The target was a bacterial MaoC family dehydratase: MKATRIKVFSDEDIRKFAEVSGDTNAIHLDDEYAAKSRFGKRIVHGMLTASVVSAILGIDFPGLGTVYLSQSLQFKAPVFIGDQITAQVELIKYREERRIATFRTTCTNQDGVLVLDGEAVVLVPEG

The starting nanobody, numbered sequentially along its chain, was: QVQLQESGGGLVQAGGSLRLSCAASGFTFSNYIMGWYRQAPGKEREFVAAITDGGNPNYADSVKGRFTISRDNAKNTVYLQMNSLKPEDTAVYYCAALYLYLGLRKRYWGQGTQVTVSS

Here is the predicted structure of the unmutated complex.
């Protein structure tokens, strides 16, 4: 059981996330700073990439009424502006008596590179 | 359109074994958590076991170590292997399919199969 979303992050998306979150680190916003970094160009916030997982869980699978309990995240590779990110959640465990579901949560870029890996635990909707 | 048909119930002596089967149709089997519930006379229906499409099971404490749930996605079938049966396991056993998409938590039931464990 799985669901996916595709997101391409723009400069506007990064700037909006920086404003909302307060994460204004130059590695995300300043081309000159990023050019001198180990990455060579601006990178998308790791937490912004991860937020697409939340959209799947909250809207698609399980969807409306889902309560987020925990999320682990490992940032495996950088995400650049214009990368096509496929976020996926896959149900790996479900405890019916407690309505607790565990998902493997991943993001993969257009080249098949795993950029984010982790696990979400949620309370599923009552129905 | 969801159809679940249990089979394999019957009379068995305590300590014996029984294997239940549930054939499913009318839905995309891999989109459902499959499970078994049971109902003894005068009692509420209770959870026995469930299994994800990827084969991850979970069990009620009362059956853990004695019962094994499995599924064959190619045959649209879920199984319950019941070992070391006790008189307390006597019940009608129901196959269930759980749909968990788009904010829905919908459970569909089979007709049930009787399991009777004699002492």
């Amino acid at each position: 059981m799985k669901a996916t979303r595709i997101k391409v992050f723009s400069d506007e998306d990064i700037r909006k996330f920086a404003e909302v979150s307060g994460d204004t680190n130059a590695i995300h916003l300043d081309d000159e700073y990023a050019a001198k970094s180990r990455f060579g160009k601006r990178i998308v916030h790791g937490m912004l990439t991860a937020s697409v997982v939340s959209a799947i869980l909250g809207i698609d699978f399980p969807g409306l009424g889902t309560v987020y309990l925990s999320q682990s995240l490992q940032f495996k590779a950088p995400v650049f502006i214009g990368d096509q990110i496929t976020a996926q959640v896959e149900l790996i465990k479900y405890r019916e008596e407690r309505r607790i579901a565990t998902f493997r949560t991943t993001c993969t870029n257009q080249d098949g590179v795993l950029v984010l890996d982790g696990e979400a635990v949620v309370l599923v909707p009552e129905g | 359109q969801v159809q679940l048909q249990e089979s394999g119930g019957g009379l068995v002596q305590a300590g014996g074994s029984l294997r239940l089967s549930c054939a499913a149709s009318g839905f995309t089997f891999s989109n459902y958590i499959m499970g078994w519930y049971r109902q003894a006379p005068g009692k509420e229906r209770e959870f026995v076991a469930a299994i994800t499409d990827g084969g991850n099971p979970n069990y009620a404490d009362s059956v853990k170590g004695r019962f094994t749930i499995s599924r064959d996605n190619a045959k649209n079938t879920v199984y319950l292997q019941m070992n070391s049966l006790k008189p307390e396991d006597t019940a009608v056993y129901y196959c269930a399919a759980l749909y968990l998409y788009l904010g829905l938590r919908k459970r569909y039931w089979g007709q049930g199969t009787q399991v009777t464990v004699s002492s």

All structures and binding effects described here came from computation, and none was measured.

## Trial 1: CDR3 position 105

R105K gave a worse predicted binder than the starting design. The arginine had formed a salt bridge with target E96 and lain against target R99 and E126. With lysine, the nanobody could not be placed reliably. Lysine keeps the positive charge, so the loss suggested a need for arginine's broad, flat tip and its several hydrogen-bond donors. The starting sequence remained the working design.

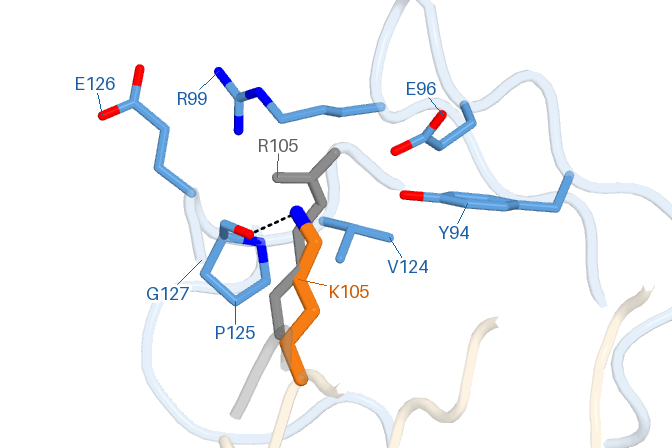
R105K near target E96, R99 and E126, with the old side chain gray, the new one orange and target residues blue. These views use one predicted model apiece and draw its polar contacts as dashes; the text follows the consensus of the predictions, so the two can differ.

## Trial 2: CDR2 position 56

Relative to the working design, N56G made the predicted interaction stronger. The asparagine had rested on target I92 and hydrogen-bonded to its backbone, whereas glycine only grazed it. Nearby, binder N58 gained contact with target R95 and a hydrogen bond to the backbone of target E96. Removing the side chain may have let the loop settle more favorably. N56G was carried forward.

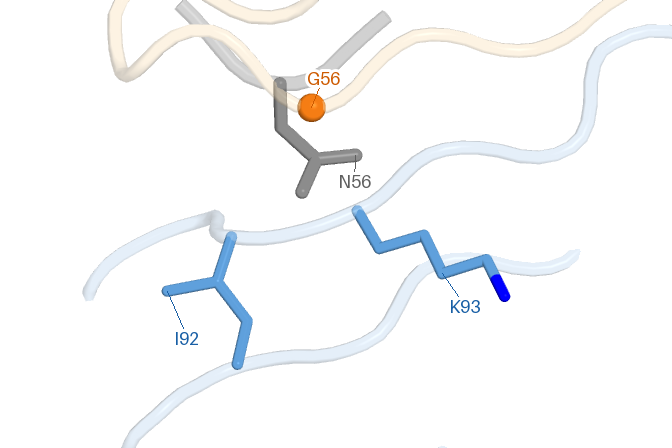
N56G beside target I92 and K93.

## Trial 3: CDR2 position 52

T52I was predicted to be a roughly neutral change. Isoleucine kept threonine's contacts with target L91 and K93 and also reached target M1 and Y94. However, binder D53 lost both its packing and its hydrogen bond with M1. The gain and loss plausibly cancelled, and threonine stayed.

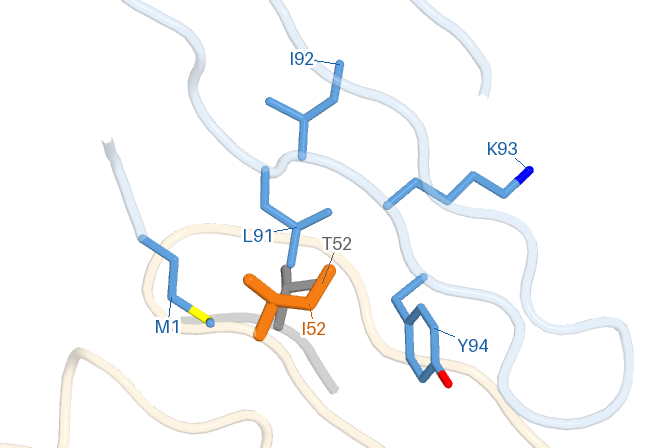
T52I among target M1, L91, K93 and Y94.

## Trial 4: CDR3 position 107

R107I produced a poorer binder in the prediction and was set aside. The arginine had made a salt bridge with target E96, which the uncharged isoleucine scarcely reached. Binder N58 also lost its hydrogen bond to the E96 backbone. A close approach between the positive charges of binder R105 and target R99 disappeared, but any relief apparently fell short of the cost.

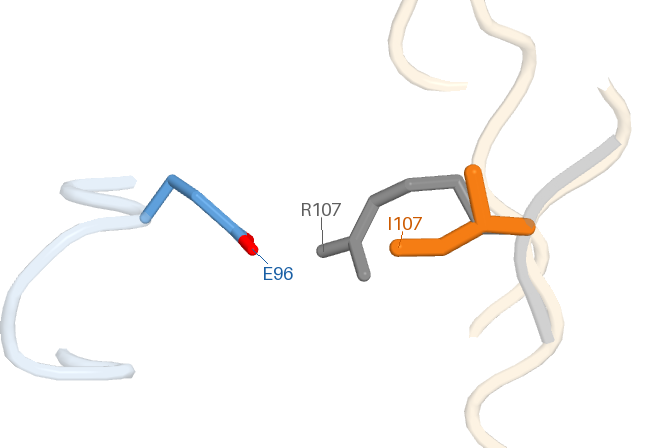
R107I opposite target E96.

## Trial 5: CDR3 position 102

Compared with the working design, L102G left the modelled interaction about as strong as before. Both residues hydrogen-bonded through their own backbone to the backbone of target D60 and P62. Such bonds need no particular side chain, which probably explained the tolerance. The substitution was not kept.

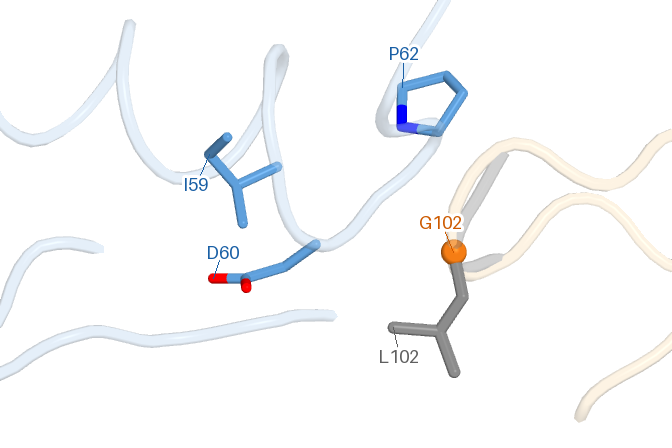
L102G alongside target I59, D60 and P62.

## Trial 6: CDR3 position 107

R107S was predicted to bind far worse. Serine is short and uncharged, so it could not replace the salt bridge to target E96, and no dependable model of the complex emerged. With both a hydrophobic and a small polar replacement faring badly, charge and reach seemed to matter here. Arginine stayed.

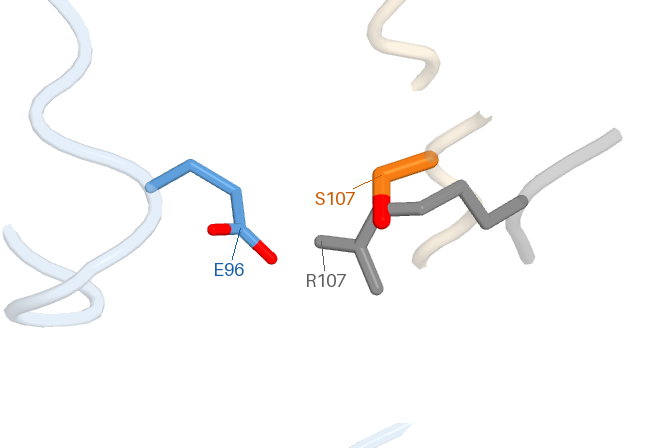
R107S with target E96.

## Trial 7: positions 56 and 101

G56S with Y101F gave a better predicted binder. In CDR2, serine made a hydrogen bond to the backbone of target I92 that glycine had lacked. In CDR3, phenylalanine preserved the ring's packing against target M1 and F61 but lost tyrosine's hydrogen bond to the backbone of target K2. Binder L100 also lost contact with target Y94. This comparison alone could not apportion the credit, and both substitutions entered the working design.

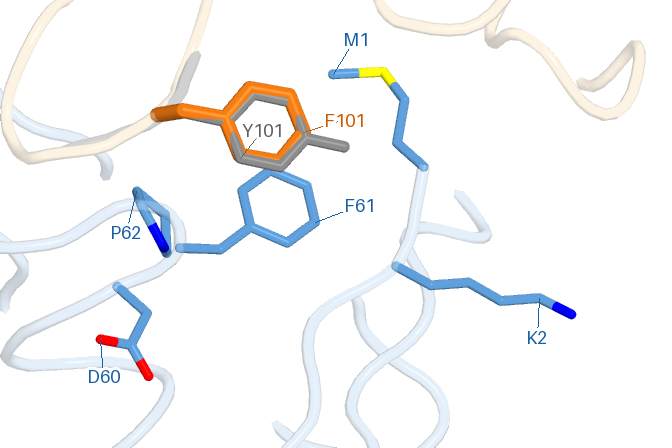
Y101F near target M1, K2 and F61.

## Trial 8: CDR2 position 52

Relative to the updated working design, T52I weakened the computed interaction and was dropped. Isoleucine again added target M1 and Y94 to its contacts with L91 and K93, and binder L100 regained Y94. This time the nanobody's framework lost contacts: Y37 no longer hydrogen-bonded to target E96, and F47 parted from target E96 and E97. The extra bulk may have shifted the nanobody, improving local packing at a greater cost elsewhere.

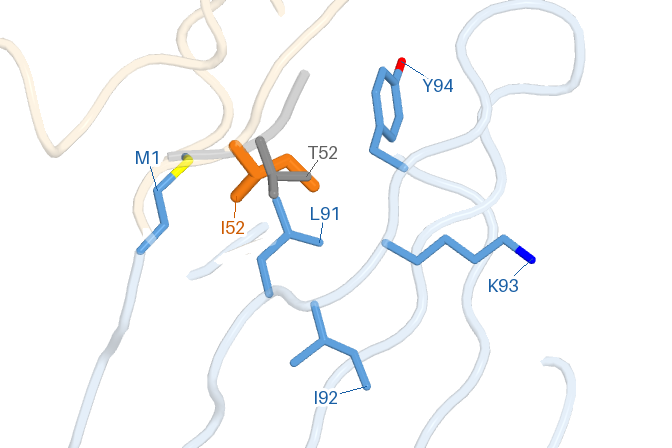
T52I beside target M1, L91, K93 and Y94.

## Trial 9: CDR3 positions 100 and 102

L100H with L102V was expected to bind much more weakly. Binder L100 had packed against target V124, while L102 had paired with the backbone of target D60 and P62. The variant's placement was too uncertain to interpret. Polar histidine might have suited V124 poorly, or valine's branch next to the backbone might have strained the loop. Neither could be singled out, and both leucines stayed.

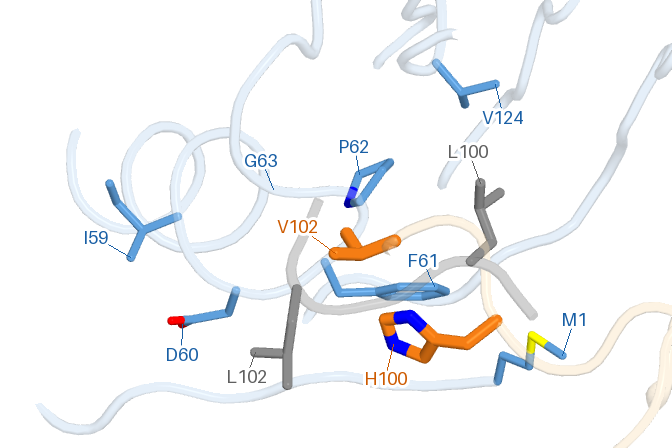
L100H and L102V near target D60, P62 and V124.

## Trial 10: CDR2 position 53

D53G yielded a worse modelled binder. The aspartate had leaned on target M1 and hydrogen-bonded to its backbone, while glycine hardly touched it. Losing a short hydrogen-bond acceptor, with no new contacts in return, was the likely cause. D53 was retained.

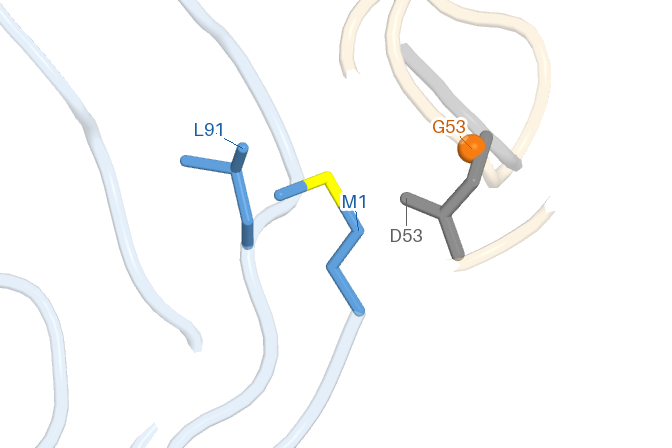
D53G next to target M1 and L91.

## Trial 11: CDR1 position 32

Against the working design, Y32N made the predicted interaction far weaker and was discarded. The tyrosine had only brushed target M1, yet without it no trustworthy binding arrangement was found. Direct contacts did not explain so large an effect. The ring may instead have supported the shape of the nanobody's own loops.

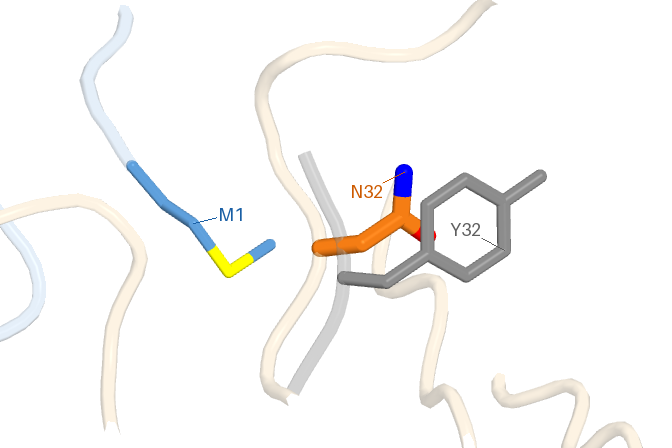
Y32N near target M1.

## Trial 12: positions 56 and 98

S56D with L98E was computed to be a much worse binder, and neither substitution was kept. Binder S56 had hydrogen-bonded to the backbone of target I92, and L98 in CDR3 had packed against target Y94. The variant could not be positioned with confidence. Aspartate's side chain cannot donate a hydrogen bond as serine's can, and glutamate would put a charge into a hydrophobic contact, so either could have contributed.

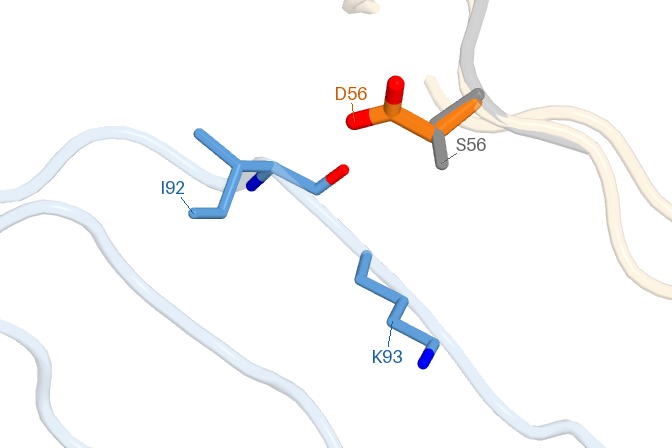
S56D near target I92 and K93, with the variant laid onto the earlier design's pose.

## Trial 13: CDR3 position 101

F101Y gave a better predicted binder and was carried forward. Both rings packed against target M1 and F61, and the earlier hydrogen bond to target K2 did not reappear, so the contacts left the gain unexplained. The reversal did clarify trial 7. Since tyrosine outperformed phenylalanine when S56 was present, that earlier gain most likely came from G56S.

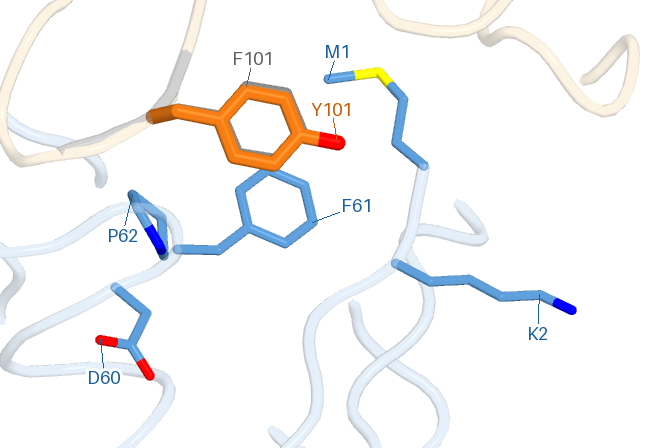
F101Y among target M1, K2 and F61.

## Trial 14: CDR1 position 31

Relative to the working design, N31P greatly weakened the modelled interaction. The asparagine had made only glancing contact with target M1, too little to explain why the variant lacked a reliable placement. Proline restricts the backbone and removes its amide hydrogen, which may have distorted CDR1. N31 stayed.

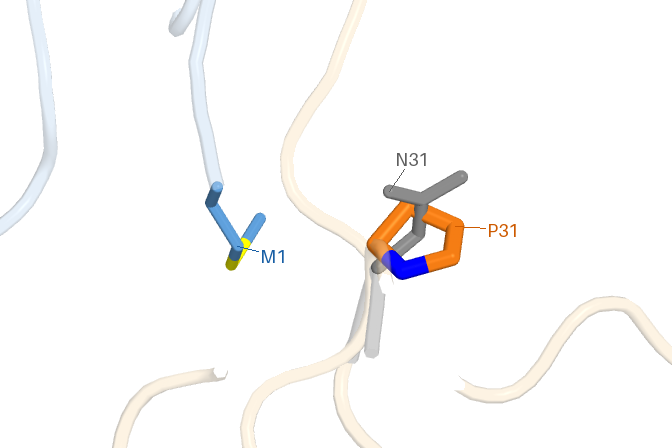
N31P beside target M1.

## Trial 15: positions 32 and 102

Y32F with L102Y was about neutral for predicted binding. F32 remained at the fringe of target M1. Y102 kept the backbone hydrogen bonds to target D60 and P62 and added packing against D60. Unless opposing effects had cancelled, this suggested that position 32 needed its ring more than its hydroxyl, and that position 102 worked mainly through its backbone. The pair was not adopted.

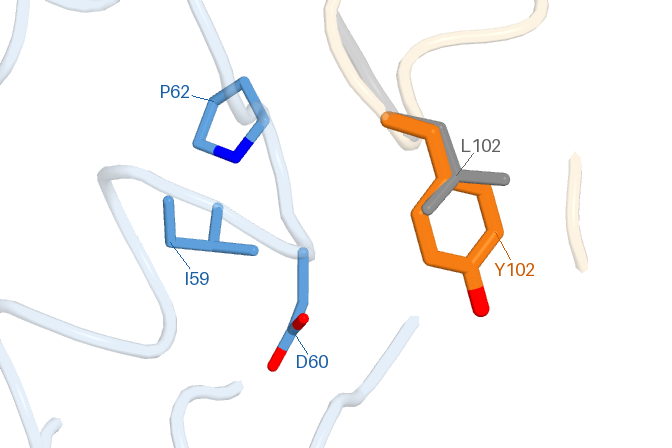
L102Y alongside target I59, D60 and P62.

## Trial 16: CDR3 position 105

R105K gave a far worse predicted binder and was rejected. In this working design, the arginine formed a salt bridge with target E96, hydrogen-bonded to target Y94 and the backbone of E126, and packed against target R99, P125 and E126. That network apparently outweighed the nearby positive charge of R99. Lysine again left the complex uncertain, probably because its single amino group could not serve so many partners.

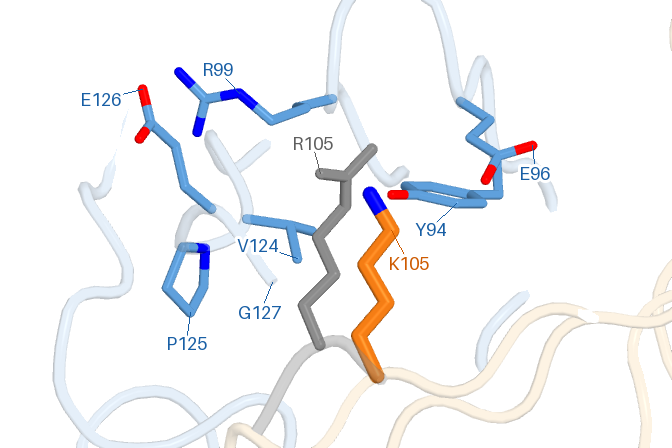
R105K among target Y94, E96, R99, P125 and E126.

## What the predictions favored

The best design was the one from trial 13: QVQLQESGGGLVQAGGSLRLSCAASGFTFSNYIMGWYRQAPGKEREFVAAITDGGSPNYADSVKGRFTISRDNAKNTVYLQMNSLKPEDTAVYYCAALYLYLGLRKRYWGQGTQVTVSS

It differed from the start only by N56S, yet was predicted to bind far better, with moderate confidence in the modelled interface. The serine's hydrogen bond to target I92 was not evident in this model, while binder N58 bonded to the backbone of target Y94 and E96. The benefit of serine may therefore have been indirect.

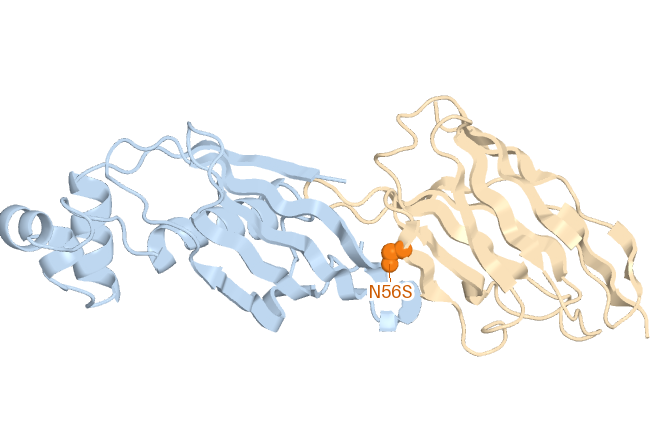
The final complex, with the target pale blue, the binder pale orange and the N56S side chain as orange spheres.

The predictions favored arginines at binder positions 105 and 107, both paired with target E96, supported by framework Y37 and F47 and by N58. Hydrophobic side chains supplied packing: binder I33 against target M1, L91 and Y94, binder L98 against Y94, and binder L100 against V124, although none of these was tested alone. Near target M1, the preferred binder residues were tyrosine at 101 and a hydrogen-bonding aspartate at 53. Small residues suited position 56, serine most of all. Positions 102 and 103 contributed backbone hydrogen bonds, with some side-chain freedom at 102.

The predictions argued against replacing either arginine, even with lysine at 105, and against removing the ring at 32 or placing proline at 31. Extra bulk at 52 was neutral at best, and both pairs that put a polar or charged residue at 98 or 100 fared much worse.